Changing a nanobody against the bacterial UPF0250 protein BN874_200086

The target, UPF0250 protein BN874_200086 or one domain of it: MSDESLLQFPCDFPIKVMGASDPGFRALVVEQVLRHAPDLDDAQVRVRASSAGRYQSVTVIVHARDRAQLDAIYCDLSGHPQIKMVL

The starting binder, a nanobody of 120 residues: QVQLVESGGGLVQAGGSLRLSCAASGFTLSTYNAAWYRQAPGKQRELVAAIDIRGTTFYADFVKGRFTISRGNAKNTVYLQMNSLSVEDTAVYYCATRSVLRGLVGPPYWGQGTQVTVSS

Modelled complex:
């Protein structure tokens, strides 16, 4: 009983997505998120490349409405072959 | 009650080694993605290393092969072995974990941090 989820919807939920430094990676991540959050805009997306250029991360601040939406986003990102890790 | 407790920080001479531990209680860490972050005064918190539930690892470029993230499943703990430390590694090191199980995806849990200080 003490392991209660701390998520209270709606909420702003950051998801960090790691992948190779390919030119289309940001667009790929955004496309996956848009499937479940069509209101996503550019202000919610931040990209950071590693200093040596070996990987990049895309952080999406999802305006999550409920758990089903959030889980669907996480599932799609985690299952994508070009995504190496979702944090 | 869910807790992450970092330990193993301290003062070390340049070129030395430290092993940081992040012990979890109240949940089973092996089904969580885990990461080490650090924050030096006046700087933004930055990712150091991460390990997913499959054992895939990522390291920031500044690590340059000096650090190793690992899991100790029997002890419900994630480690950061830090070798060849330099003054630039001085920071508070934080452990963060997040459930990635379907239906249980949640916010990251953060520890309170452990100070690492490298003297020249």
């Amino acid at each position: 009983m003490s392991d209660e989820s701390l998520l209270q919807f709606p909420c702003d939920f950051p998801i960090k997505v790691m992948g190779a430094s390919d030119p289309g990676f940001r667009a790929l991540v955004v496309e996956q998120v848009l499937r479940h959050a069509p209101d996503l805009d550019d202000a919610q997306v931040r990209v950071r490349a590693s200093s040596a250029g070996r990987y990049q991360s895309v952080t999406v601040i999802v305006h999550a409405r409920d758990r089903a939406q959030l889980d669907a986003i996480y599932c799609d990102l985690s299952g994508h072959p070009q995504i190496k890790m979702v944090l | 009650q869910v807790q992450l407790v970092e330990s193993g920080g301290g003062l070390v001479q340049a070129g030395g080694s430290l092993r940081l531990s992040c012990a979890a209680s109240g949940f089973t860490l092996s089904t969580y993605n885990a990461a080490w972050y650090r924050q030096a005064p006046g700087k933004q918190r930055e990712l150091v290393a991460a390990i997913d539930i499959r054992g895939t690892t990522f390291y920031a470029d500044f690590v340059k092969g000096r650090f190793t993230i690992s899991r100790g499943n029997a002890k419900n703990t994630v480690y950061l072995q830090m070798n060849s430390l330099s003054v630039e590694d001085t920071a508070v090191y934080y452990c963060a974990t997040r459930s990635v199980l379907r239906g249980l995806v949640g916010p990251p849990y953060w520890g309170q941090g452990t100070q690492v200080t490298v003297s020249s």

The site spanned strands, helices and loops of the target. With residues numbered sequentially along each chain, the binder's CDR3 loop lay against target Leu7, Phe13 and Tyr74 and made backbone hydrogen bonds to Arg67 and Asp71. CDR2 and the framework covered a hydrophobic patch formed by target Met18, Met85 and Leu87, while CDR1 reached the backbone of Val86. All structures and binding changes here came from computer prediction, not laboratory measurement. Each round altered the incumbent, the best design up to that point.

Round 1 tried R54L/Y59G in CDR2, where neither Arg54 nor Tyr59 had a lasting contact with the target. The pair was predicted to diminish binding. The variant could not be placed reliably on the target, so contacts offered no explanation, though removing a tyrosine may have loosened the nanobody's own structure.

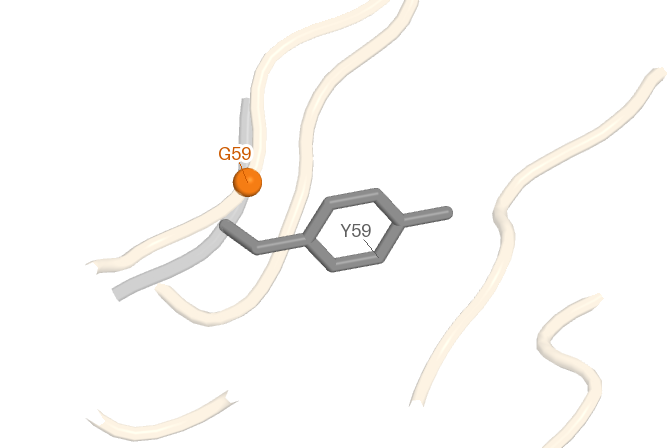
Y59G is shown with no target residue near enough to draw; in close-ups, old side chains are gray, new ones orange and target residues blue. Dashes in these pictures mark polar contacts in a single prediction; the text counts only contacts that most of the models share.

Round 2 made T57P/Y59V, replacing a threonine that grazed target Met85 along with the same tyrosine. Predicted binding was weaker, and no dependable complex emerged. Proline restricts the backbone and may have disturbed the neighboring binder Phe58, which lay on the hydrophobic patch, but losing Tyr59 could also have been responsible.

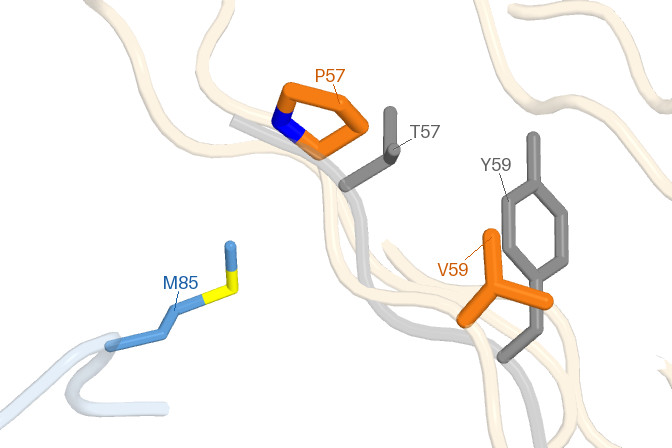
T57P/Y59V is shown with target Met85.

In round 3, Y59R/L104V changed Tyr59 together with CDR3 Leu104, which brushed target Arg67 and Asp71. This was predicted to be damaging, and the binder's placement was uncertain. Every variant so far had lost Tyr59, suggesting a structural role, although it was never changed alone.

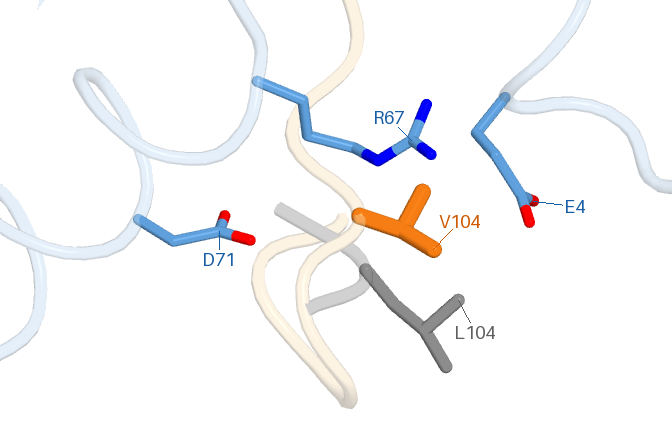
L104V is shown with target Glu4, Arg67 and Asp71.

Round 4 tested I51L, at a CDR2 residue in marginal contact with target Met85. The change was predicted to be tolerated, with no real gain, so the starting design remained the incumbent. Leucine met Met85 just as lightly, as might be expected of a similar side chain making little contact.

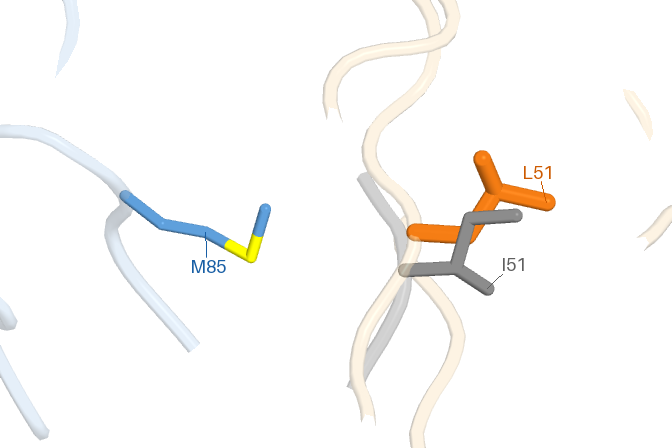
I51L is shown beside target Met85.

Round 5 introduced G103L/G106D in CDR3. The backbone of Gly103 had hydrogen-bonded to target Asp71, and Gly106 had skimmed target Leu7 and Phe13. Predicted binding weakened, and no trustworthy arrangement was found. The loop may have needed glycine's flexibility, or the new aspartate may have suited its hydrophobic neighbors poorly.

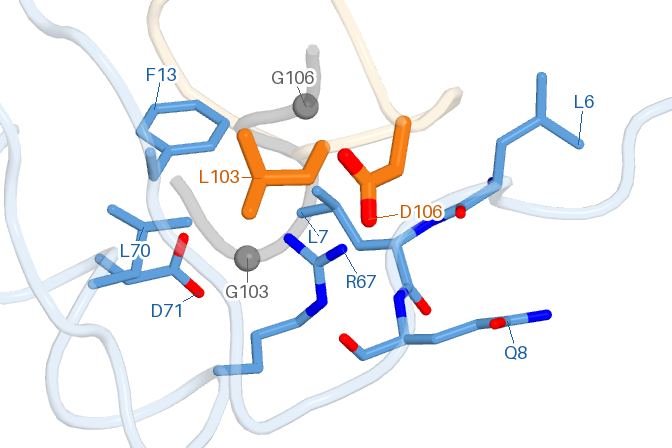
G103L/G106D is laid onto the earlier design's pose, near target residues including Leu7, Phe13, Arg67 and Asp71.

Round 6 brought L101R/V105I to the same loop. Leu101 had no consistent partner, while Val105 rested against target Phe13 and Tyr74, its backbone hydrogen-bonded to Arg67. The pair was predicted to boost binding and was carried forward. Ile105 kept those contacts, and Arg101 found no steady one. Isoleucine's extra carbon may have filled the space by the aromatic rings better, and arginine may have complemented nearby acidic residues, but their contributions could not be separated.

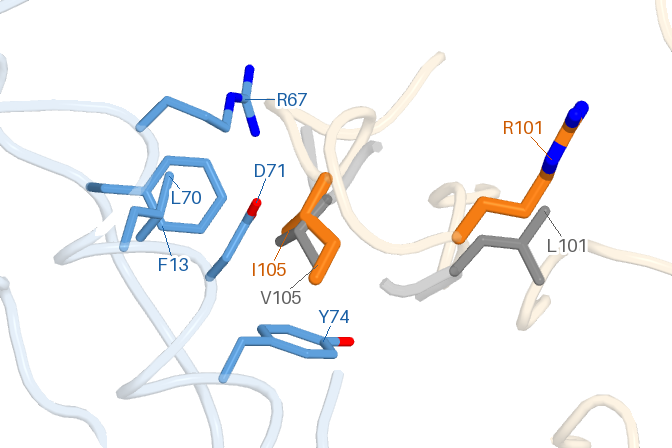
L101R/V105I is shown with target Phe13, Arg67, Leu70, Asp71 and Tyr74.

Round 7 tried D52N/L104D. Asp52 in CDR2 had lain against target Met85, and Leu104 had only grazed target Asp3 and Arg67. Predicted binding was about the same, and the incumbent stayed. Asn52 still met Met85, and Asp104 brushed Arg67. Binder Thr56 and Phe58 lost their packing with Met85, and Arg98 its hydrogen bond to the target's Pro14 backbone, at no evident net cost.

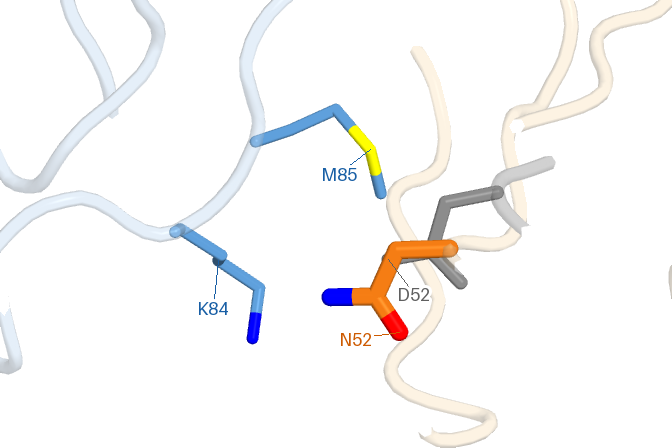
D52N is shown with target Lys84 and Met85.

In round 8, A50M/L104N replaced CDR2 Ala50, which nestled against target Met85 and Leu87, and the lightly engaged Leu104. The changes were predicted to be severely damaging, leaving no reliable model of the complex. Since position 104 had just accepted a polar residue of similar size, the likelier cause was methionine crowding a space that fitted alanine.

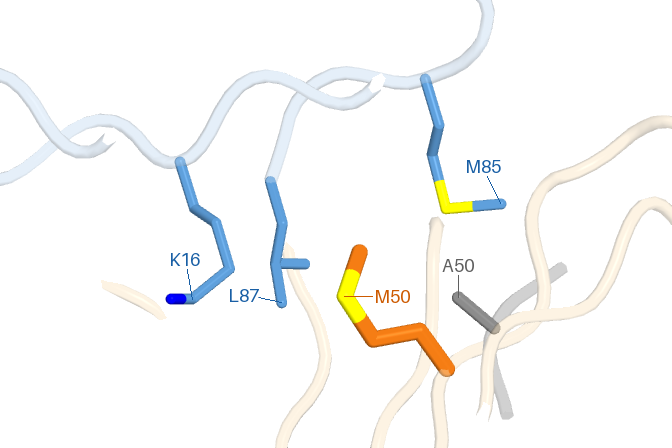
A50M is shown with target Lys16, Met85 and Leu87.

Round 9 made G103D/L104N, again changing Leu104, now with the glycine whose backbone bonded to target Asp71. This was predicted to diminish binding. The new contacts could not be read with confidence, but repulsion between binder Asp103 and target Asp71 was a plausible cause.

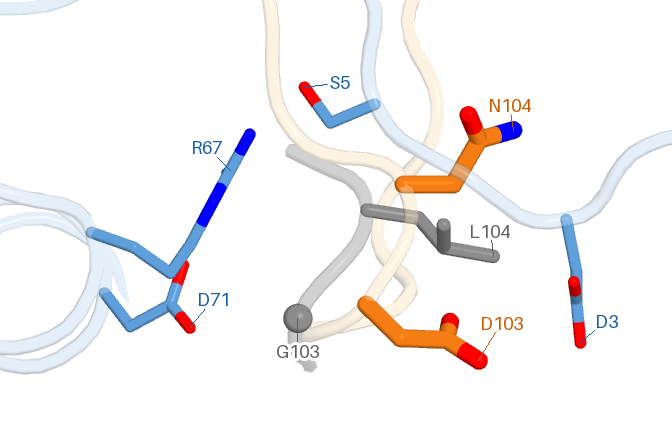
G103D/L104N is laid onto the earlier design's pose, with target Asp3, Ser5, Arg67 and Asp71.

Round 10 put G103S/L104Y at the same positions, where the backbone bond to target Asp71 had been the only firm contact. Predicted binding was stronger, and this variant became the incumbent. Ser103 gave up that bond and only brushed target Asp71 and Cys75, but Tyr104 packed against target Glu4 and Arg67. Binder Gln44 also gained packing and a hydrogen bond with target Arg48, and Ile105 reached target Ile15. A broad ring with a polar tip probably suited the long, charged side chains, though serine may have contributed too.

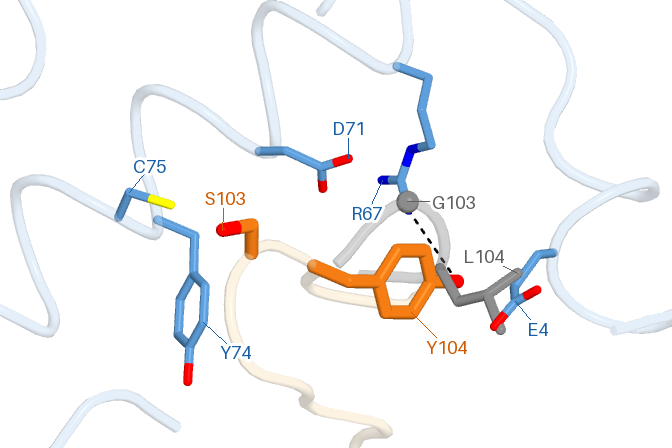
G103S/L104Y is shown with the old binder laid onto the new pose, near target Glu4, Arg67, Asp71, Tyr74 and Cys75.

Round 11 tested Y104V alone, exchanging the ring that lay against target Glu4 and Arg67. Predicted binding was far weaker. Valine still touched both and added target Asp71, while binder Ser99 bonded to Glu4 and Phe58 met target Lys84; binder Tyr37 lost target Lys16. More contacts thus did not mean a better design, perhaps because valine could not match the ring's surface.

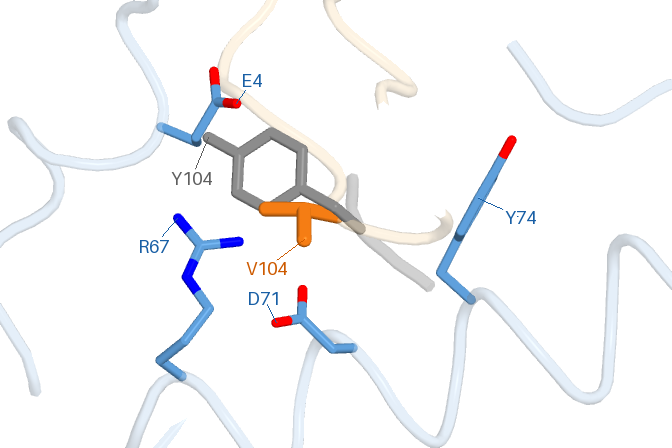
Y104V is shown with target Glu4, Arg67, Asp71 and Tyr74.

Round 12 restored two starting residues with R101L/S103G. Arg101 had been in faint contact with target Met1, Glu4 and Tyr74, and Ser103 with Asp71 and Cys75. The reversal was predicted to be damaging. Leu101 had no stable partner, Gly103 only skimmed target Asp71, Tyr74 and Cys75, and binder Tyr37 again lost target Lys16. At least one of the replaced residues apparently mattered despite its light contacts.

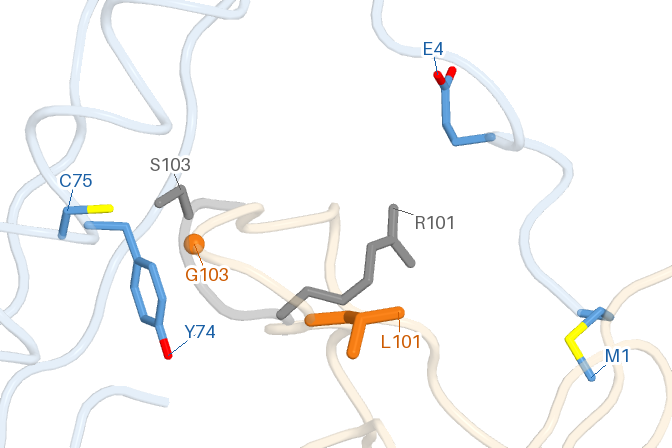
R101L/S103G is shown with target Met1, Glu4, Tyr74 and Cys75.

Round 13 made A34G in CDR1, where alanine had no regular contact with the target. The change was predicted to be advantageous and joined the incumbent. Glycine made no such contact either, so direct interactions did not explain the gain. Removing the methyl group may have let nearby loops settle differently.

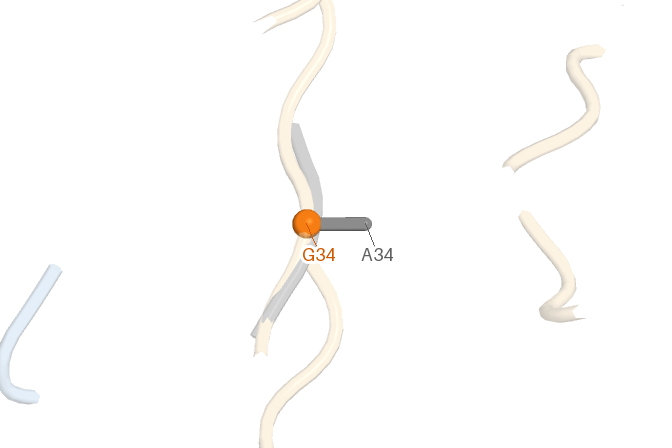
A34G is shown with no target residue close enough to draw.

In round 14, S103G/Y104F changed the serine beside target Asp71 and Cys75 and the tyrosine against target Glu4 and Arg67. The pair was predicted to diminish binding sharply. The Gly103 backbone bonded to Arg67 and Asp71, and binder Ser99 to Glu4, but Phe104 packed only against Glu4. Binder Ile105 lost its packing with target Ile15 and a backbone bond to Asp71, and Arg45 lost a backbone bond to target Arg48. The tyrosine hydroxyl may have helped seat the loop, although this pair did not isolate it.

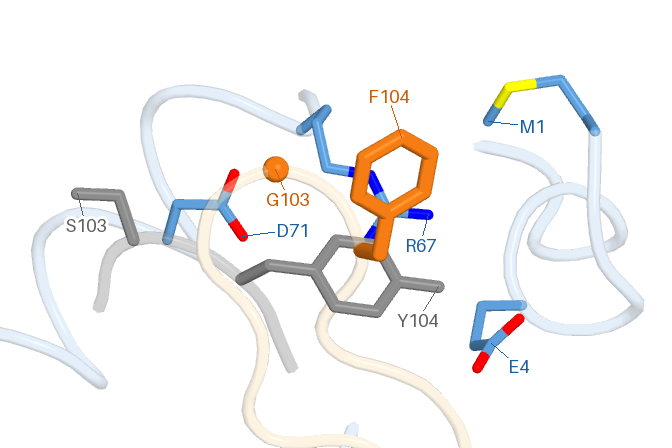
S103G/Y104F is shown with the old binder laid onto the new pose, near target Met1, Glu4, Arg67 and Asp71.

Round 15 tried N33R/I105F. Asn33 in CDR1 had hydrogen-bonded to the target's Val86 backbone. Ile105 had sat among target Phe13, Ile15, Leu70 and Tyr74, with backbone bonds to Arg67 and Asp71. Predicted binding was much weaker, with no convincing placement of the binder. Both replacements were larger, and either could have overfilled its site.

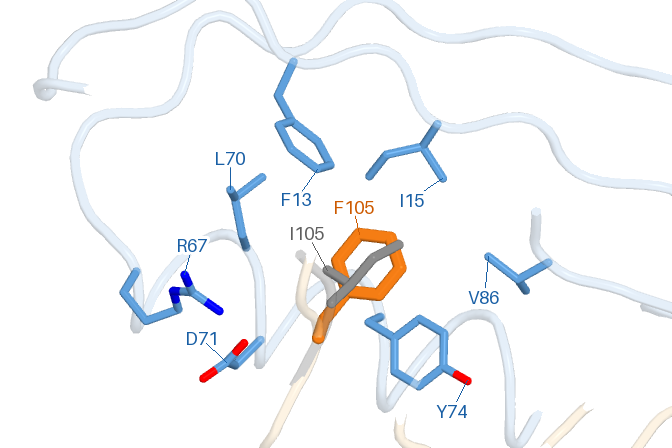
I105F is shown among target residues including Phe13, Ile15, Leu70 and Tyr74.

Round 16 introduced S99Y/I105K, changing the same isoleucine and a CDR3 serine that just reached target Asp3 and Glu4. This was predicted to be highly damaging, and the modelled complex was unreliable. Burying lysine's charge in a hydrophobic pocket was probably costly, though tyrosine's bulk may have added to the harm.

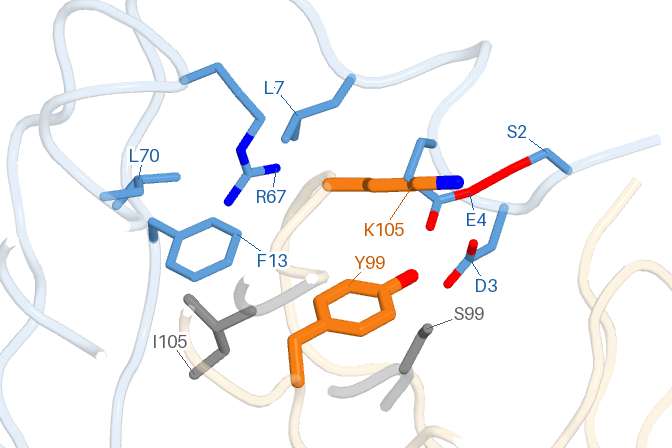
S99Y/I105K is laid onto the earlier design's pose, near target residues including Asp3, Glu4, Phe13 and Leu70.

Round 17 made Y104L, returning the starting leucine to the position facing target Glu4 and Arg67. It was predicted to diminish binding greatly. Leucine only grazed target Arg67 and Asp71. Binder Arg101 lost a salt bridge it had by then formed with Glu4, Ile105 its backbone bond to Asp71, and Gln44 its packing with target Arg48. This suggested that tyrosine supported contacts beyond its own.

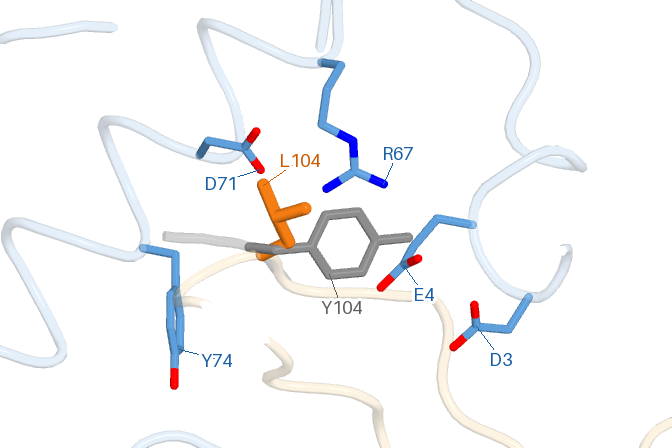
Y104L is shown with target Asp3, Glu4, Arg67, Asp71 and Tyr74.

In round 18, R101L/R102P replaced two CDR3 arginines, the first paired with target Glu4 and the second lightly touching target Tyr74 and Cys75. Predicted binding was far weaker. Pro102 packed against Cys75 and some contacts formed elsewhere, but Leu101 had no steady partner, binder Gln44 let go of target Arg48, and Asp61 lost a salt bridge with target Arg54. Lost charge pairing, a loop stiffened by proline, or both could account for this.

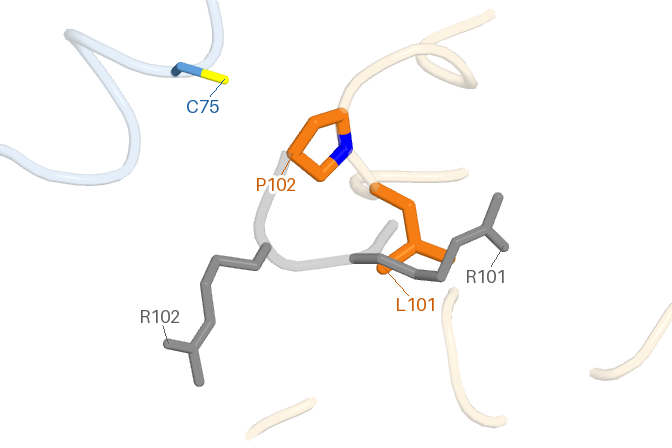
R101L/R102P is shown with the old binder laid onto the new pose, beside target Cys75.

Round 19 applied Y104V with Gly34 now present, again replacing the ring against target Glu4 and Arg67. It was predicted to be very damaging here too. Valine packed against target Glu4 and Asp71 but not Arg67. Binder Pro107 gained target Asp3, while Ile105 lost its backbone bond to Asp71 and Gln44 its packing with target Arg48. A small branched side chain again seemed a poor substitute for tyrosine.

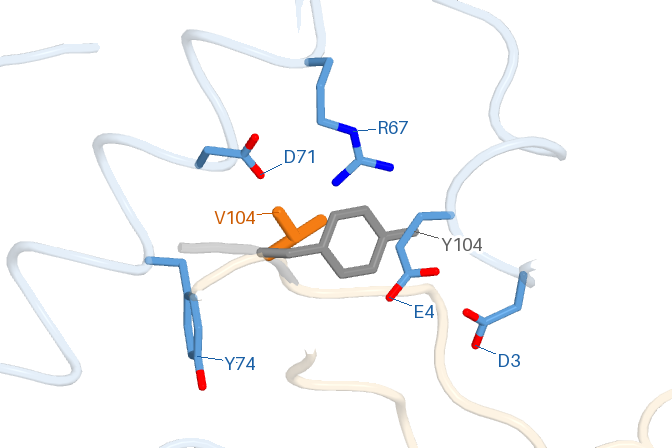
Y104V is shown near target Asp3, Glu4, Arg67, Asp71 and Tyr74.

The best design overall was the incumbent from round 13, carrying A34G/L101R/G103S/L104Y/V105I: QVQLVESGGGLVQAGGSLRLSCAASGFTLSTYNGAWYRQAPGKQRELVAAIDIRGTTFYADFVKGRFTISRGNAKNTVYLQMNSLSVEDTAVYYCATRSVRRSYIGPPYWGQGTQVTVSS

Its predicted binding was far stronger than that of the starting design, with moderate confidence in the modelled interface.

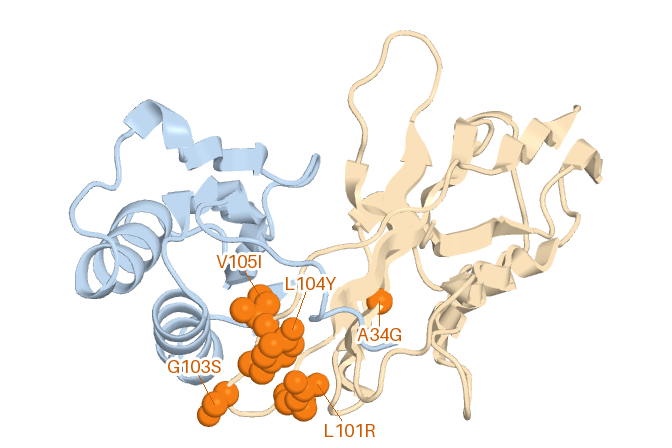
The whole final complex is shown with the target pale blue, the binder pale orange and side chains that differ from the start as orange spheres.

For this target, the predictions favor a CDR3 that combines hydrophobic fit with polar partners for the charged rim. Binder position 105 suits a medium aliphatic side chain such as isoleucine, set among target Phe13, Ile15, Leu70 and Tyr74. Position 104 favors tyrosine against target Glu4 and Arg67, the preference best supported by single changes. Arg101, paired with target Glu4, and Ser103 were favored only in combinations, whereas Gly34 was favored alone without steadily touching the target.

The rest of the modelled interface relies largely on binder Leu47, a small Ala50 and an aromatic Phe58 over target Met18, Met85 and Leu87, with Arg98 and Val100 against target Phe13 and Tyr74. Binder Asn33, Gln44 and Asp61 add polar links to target Val86, Arg48 and Arg54, respectively. The predictions disfavor exchanging Tyr104 for valine or leucine. Less certainly, because the changes came in pairs, they disfavor bulk at binder positions 33, 50 and 99, a ring or charge at 105, leucine or aspartate at 103, aspartate at 106, proline at 57 or 102, and the loss of Tyr59.